Engineer: The target is a winged helix-turn-helix DNA-binding protein from Streptosporangiaceae, possibly just one domain: MTSDGDHPGRHSWTFLSNHAHVLACLDRDPDATMREVAAQVGITLRGVQAIVADLAREGYVHVERQGRRNHYTVLRDRPLRHPLERHASVGGLLGALRPEQAAHRADVG

The starting design is a 93-residue minibinder: SSAEVEELAARILRLLIEAGLIKSPEEFEEEVEIFSELMRLYRRRRRARSREEAREVEEKIDDVLEGVVILPSPEQLEELFSLLEEYERAAAQ

Here is the predicted structure of the unmutated complex.
Amino acid sequence: MTSDGDHPGRHSWTFLSNHAHVLACLDRDPDATMREVAAQVGITLRGVQAIVADLAREGYVHVERQGRRNHYTVLRDRPLRHPLERHASVGGLLGALRPEQAAHRADVG
Amino acid sequence: SSAEVEELAARILRLLIEAGLIKSPEEFEEEVEIFSELMRLYRRRRRARSREEAREVEEKIDDVLEGVVILPSPEQLEELFSLLEEYERAAAQ
């Protein structure tokens, strides 16, 4: 007798890139440290640093240094980058990711 | 010399702006202090003789980098550290 639940596989991919994951973290907590974001996203501190640099350079995040911390402002009106996504905004994407979004509509008899 | 210090400062300023580390000259002194500290920590990291020492230095590097959004390319960082070392030496004369 075997059970598939004994050894759940680890997924090697996600629907969204880590750039989107970092954006979501910073939008939710503008005062998050890079270390905190790294823990939430599941990547290295240097990985978060590189992503934040990309986002700042491309105008998706504004960074203001406040002492030893940064304050982040996600520019929610900016369009997404990929041609398949360009009609959508950052705010639209992040809105879909908010925990408060969907009502469950399952009907069980 | 004063002329040498001014020349090195101008080269450092240009590199900091080129690498996107600062937006204006007003940020020069703070950024120089940050990257000078980073330079000293990286040097200490290379000389570390134990896992414990290496980890301790790496934690300090991470603390400094917490506020550093843009990290220059390896080539730019190497050039920046070289210039900062000369700058400190020239300023100490």

Where do they meet?

Analyst: Mostly at the binder's third helix and the following loop. Binder D62 and D63 form salt bridges with target R46 and R35, while E66 hydrogen-bonds to the backbone of target M34. In the loop, binder V69 nestles against a hydrophobic patch of target M34, V52, A53 and V63. From the second helix, binder E31 pairs with target R65. All structures and binding changes here are computed, not measured in a lab.

Engineer: With that design as the template, how is binding affected by the mutations D63E+L65H?

Analyst: Very negatively, in the prediction. In the third helix, binder D63 pairs with target R35, and L65 grazes target M34, R46 and Q49. The variant has no reliable placement, so contacts can't show which mutation hurts.

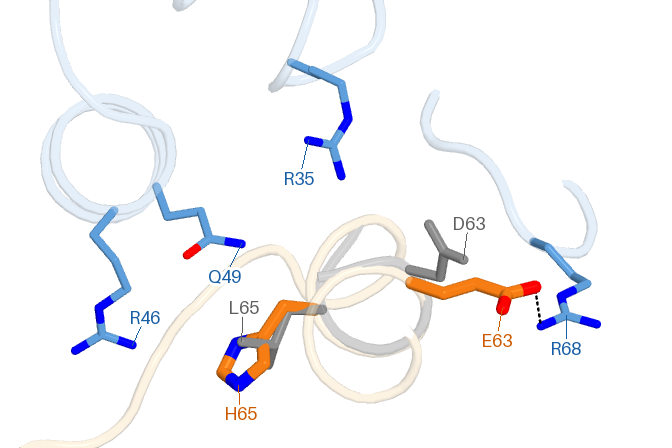
L65H and D63E near target R35, R46 and Q49, with old side chains gray, new ones orange and target residues blue. Here and below, any dashes link polar atoms that lie close in one sampled model; the text follows the consensus of the predictions, so the two can differ.

Engineer: How would binding shift with I34Y+V69H?

Analyst: It is predicted to weaken, leaving the pose uncertain. Binder I34, in the second helix, only brushes target R65, whereas V69 occupies the hydrophobic patch. A larger, polar histidine may suit that patch poorly.

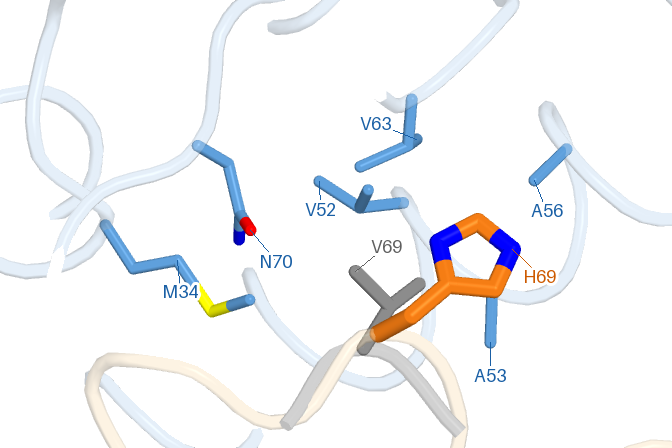
V69H laid onto the template's pose, beside target M34, V52, A53 and V63.

Engineer: Does D63E+V69A make the binder less effective?

Analyst: Yes, predicted binding is weaker, with no dependable pose. Alanine would fill less of the patch, and the longer glutamate might misalign the bridge to target R35.

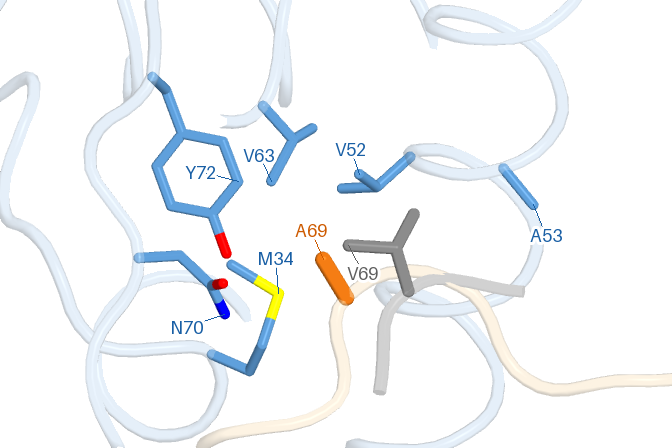
V69A beside target M34, V52, A53 and V63.

Engineer: Briefly, E30I+I70F and binding?

Analyst: A predicted improvement, so this becomes the template. In the binder's loop, I70 only skims target A53, while F70 lies against target A53, A56 and R57. Binder position 30, in the second helix, grazes target R65 either way. The ring's broader nonpolar contact is a plausible reason, though the mutations aren't separated.

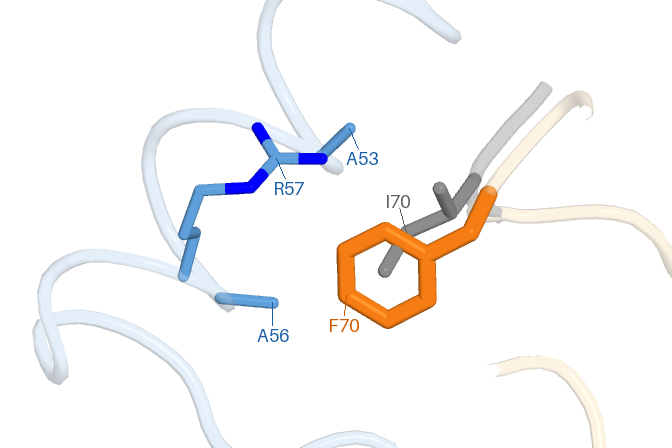
I70F beside target A53, A56 and R57.

Engineer: Does D63E+L65H gain or lose affinity on this new template?

Analyst: It again loses a great deal of predicted affinity. The template has binder D63 bridging to target R35 and L65 lightly touching target M34 and Q49. The variant can't be placed reliably, so the cause stays open.

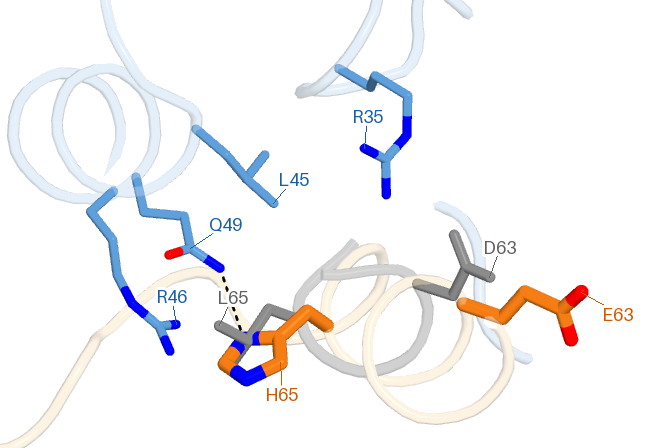
L65H and D63E near target R35, L45, R46 and Q49.

Engineer: How is binding affected by V57I+L71P?

Analyst: It is predicted to suffer badly, with no clear pose. Binder V57, in the third helix, has no lasting target contact, and loop residue L71 just reaches target Q49. Proline restricts the backbone and might distort the loop.

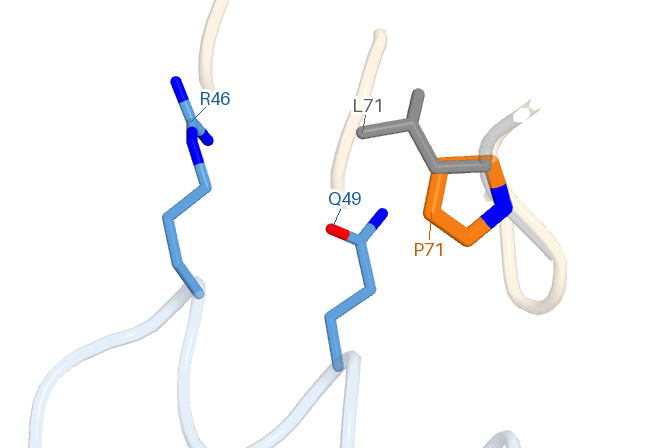
L71P near target R46 and Q49.

Engineer: How would binding shift if the binder took on E27D+F70I?

Analyst: It is expected to weaken. Isoleucine trades the ring's packing for a glancing touch on target A53, while binder position 27, in the second helix, has no steady contact before or after. A new salt bridge from binder E33 to target R68 apparently doesn't compensate, which adds to the case for phenylalanine.

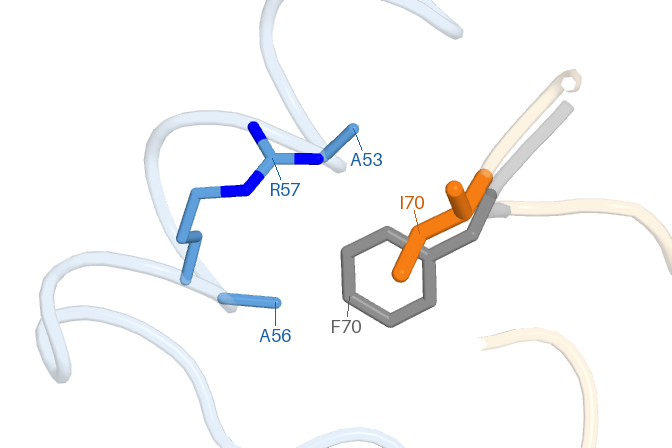
F70I beside target A53, A56 and R57.

Engineer: Does E31K+V69T render the binder less effective?

Analyst: Yes, far less in the prediction, and its placement is uncertain. Lysine would turn the attraction to target R65 into repulsion, and threonine would bring a hydroxyl to the hydrophobic patch. Either could be costly.

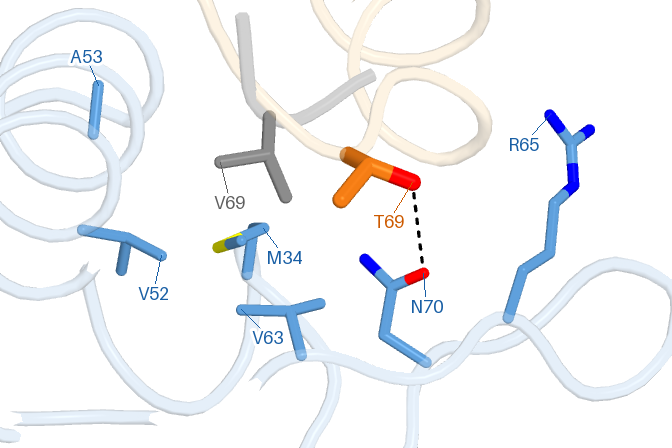
V69T beside target M34, V52, A53 and V63.

Engineer: In short, E59K+L65I and binding?

Analyst: A large predicted loss, without a trustworthy pose. Both third-helix residues make only marginal contact, E59 with target R35 and L65 with target M34 and Q49. Lysine might repel that arginine, and beta-branched isoleucine suits helices less well than leucine.

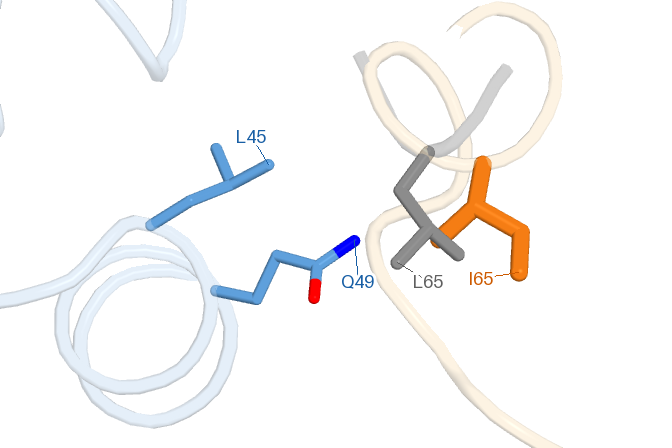
L65I near target L45 and Q49.

Engineer: Does the F70I+L71P variant lose or gain affinity?

Analyst: It loses heavily, as modelled, and no pose is convincing. It removes the ring lying on target A53, A56 and R57 and may stiffen the loop near target Q49. Each mutation has already appeared in a weaker variant.

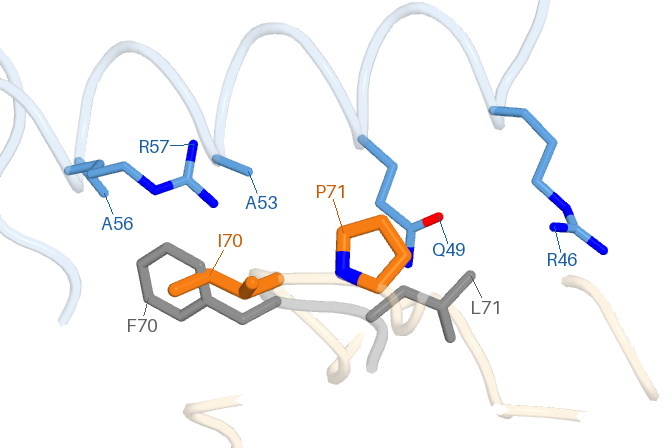
F70I and L71P near target Q49, A53, A56 and R57.

Engineer: What does V68E+V69M do to binding?

Analyst: Predicted binding drops sharply, with no settled pose. Binder V68 hydrogen-bonds to target Q49 through its backbone, which glutamate could also do, so that contact explains little. Methionine may be too long for valine's place on the patch.

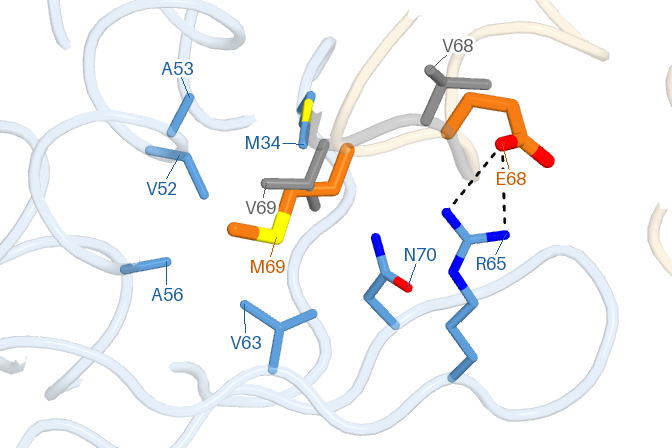
V69M and V68E near target M34, V52, A53 and V63.

Engineer: Which way would binding move with E31M+V69L?

Analyst: Toward weaker, by the prediction. Binder M31 rests against target R65 in place of the salt bridge, which binder E27 takes over. Where valine meets target V52, A53 and V63, leucine keeps only V63, and binder F70 loses its packing with target R57. The larger side chain may unseat the loop.

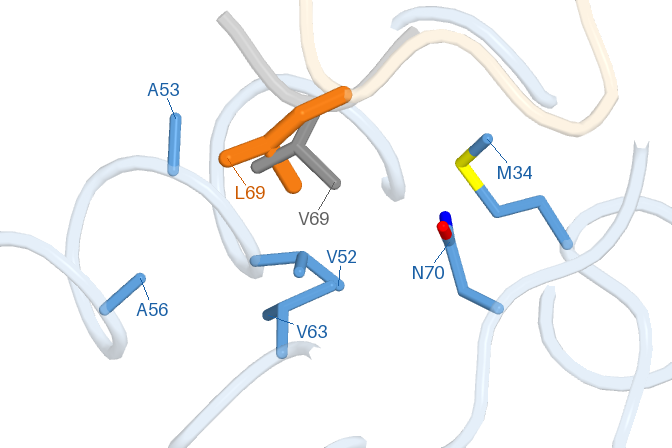
V69L beside target V52, A53 and V63.

Engineer: Is the binder less effective with I34E+V68Q?

Analyst: Yes, it is predicted to be much less effective. Binder I34 grazes target R65, and V68 bonds through its backbone to target Q49. Both become polar, but with no reliable pose the contacts don't account for the loss.

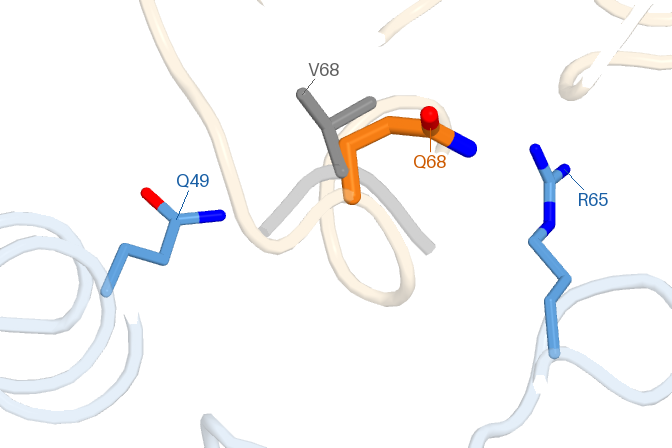
V68Q near target Q49 and R65.

Engineer: Briefly, L65P+L71I?

Analyst: It severely impairs modelled binding and leaves the pose unresolved. Both binder leucines touch the target only lightly, around Q49. Proline lacks the backbone hydrogen a helix needs, so it may disrupt the third helix.

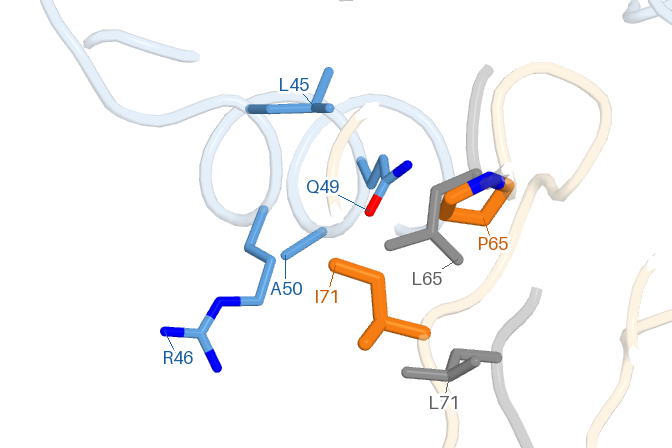
L65P and L71I near target L45, R46 and Q49.

Engineer: Is affinity gained or lost with D62Y+F70L?

Analyst: Much is lost in the prediction, along with any dependable pose. Binder D62 sits against target L45, and tyrosine would add bulk there while removing an acid near target R46. Leucine may also cover target A53, A56 and R57 less well than the ring.

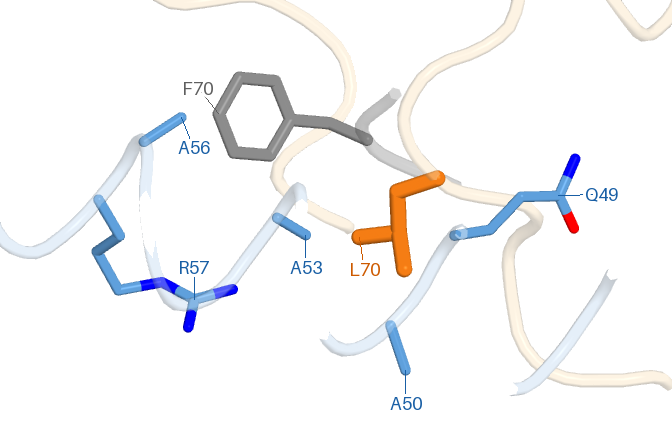
F70L beside target A53, A56 and R57.

Engineer: How is binding affected by E31Q+L65V?

Analyst: Very negatively, as computed, with placement again uncertain. Glutamine removes the charge paired with target R65, and valine puts a poorer helix former near target Q49. Their shares can't be separated.

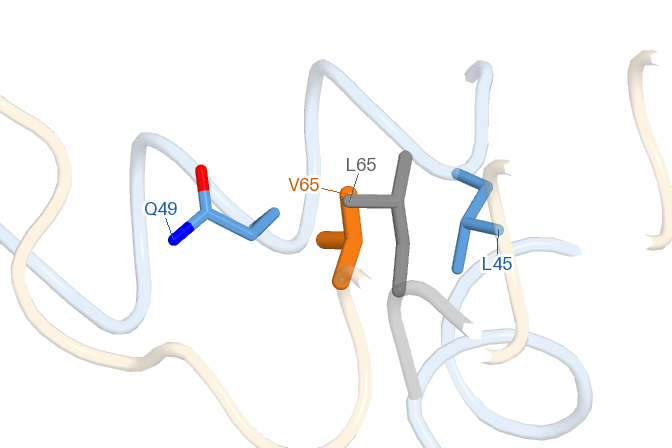
L65V near target L45 and Q49.

Engineer: How would binding shift with E31M+L65H?

Analyst: It is predicted to strengthen, making this the template. Unlike the loosely touching leucine, binder H65 lies against target R46 and Q49 and hydrogen-bonds to Q49. Binder M31 packs along target R65, with binder E27 supplying the salt bridge. Binder E66 and L71 also gain packing with target L45 and Q49, respectively. Both mutations appear in weaker variants with other partners, which suggests that D63E and V69L are the liabilities there.

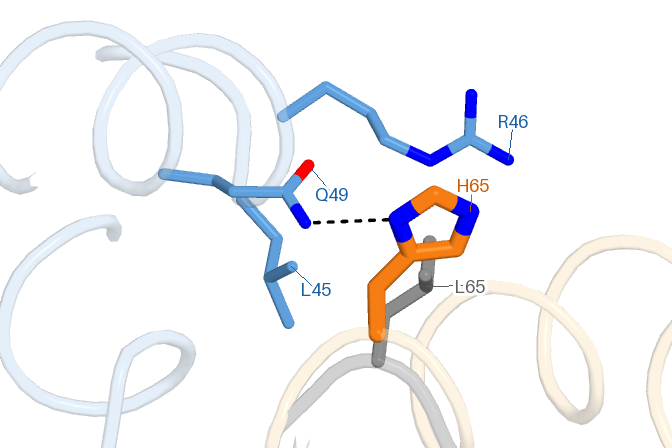
L65H near target L45, R46 and Q49.

Engineer: Does E37M+D63T make the binder less effective?

Analyst: Yes, predicted binding is far weaker, with no credible pose. The variant removes the acids from two salt bridges, second-helix E37 with target R68 and third-helix D63 with target R35. Losing that charge pairing is a likely cause.

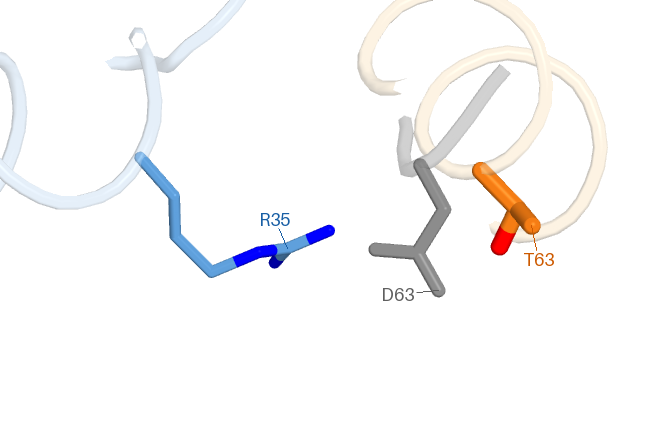
D63T beside target R35.

Engineer: Does L21I+V64A lose or gain affinity against the template?

Analyst: It gains predicted affinity and is carried forward. Binder loop position 21 keeps its backbone hydrogen bond to target R65, while third-helix position 64 gives up a faint contact with target R68. These contacts don't explain the gain.

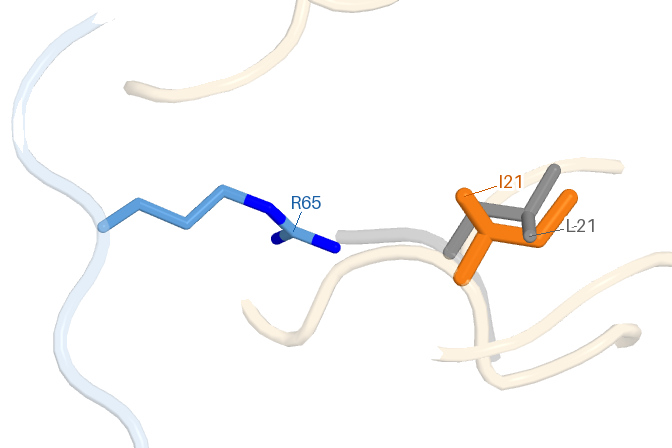
L21I beside target R65.

Engineer: Which design is best overall?

Analyst: The one carrying L21I+E30I+E31M+V64A+L65H+I70F, predicted to bind far better than the start, with a confidently modelled interface: SSAEVEELAARILRLLIEAGIIKSPEEFEIMVEIFSELMRLYRRRRRARSREEAREVEEKIDDAHEGVVFLPSPEQLEELFSLLEEYERAAAQ

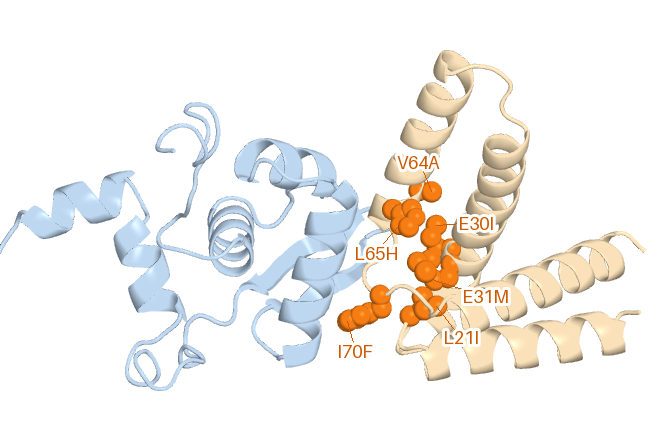
The final complex, with the target pale blue, the binder pale orange and side chains that differ from the start as orange spheres.

Engineer: So what does this target want from a binder?

Analyst: The predictions favor acids facing its arginines: binder E27 with target R65, E37 with target R68, D62 with target R46 and D63 with target R35. Binder E66 adds hydrogen bonds to the backbone of target M34 and R35. Binder position 31 can be methionine when E27 supplies the charge, and histidine at binder 65 offers packing plus a hydrogen bond to target Q49, provided D63 stays.

In the binder's loop, they favor compact valine at 69 against target V52, A53 and V63, and phenylalanine at 70 against target A53 and R57. Backbone hydrogen bonds from binder G67 and V68 reach target R68 and Q49.

They disfavor variants that replace binder D62, D63, V68, V69 or F70, even conservatively, or that put lysine at 31 or 59, proline at 65 or 71, or a beta-branched residue at 65. Since the mutations come in pairs, each of these preferences is an inference.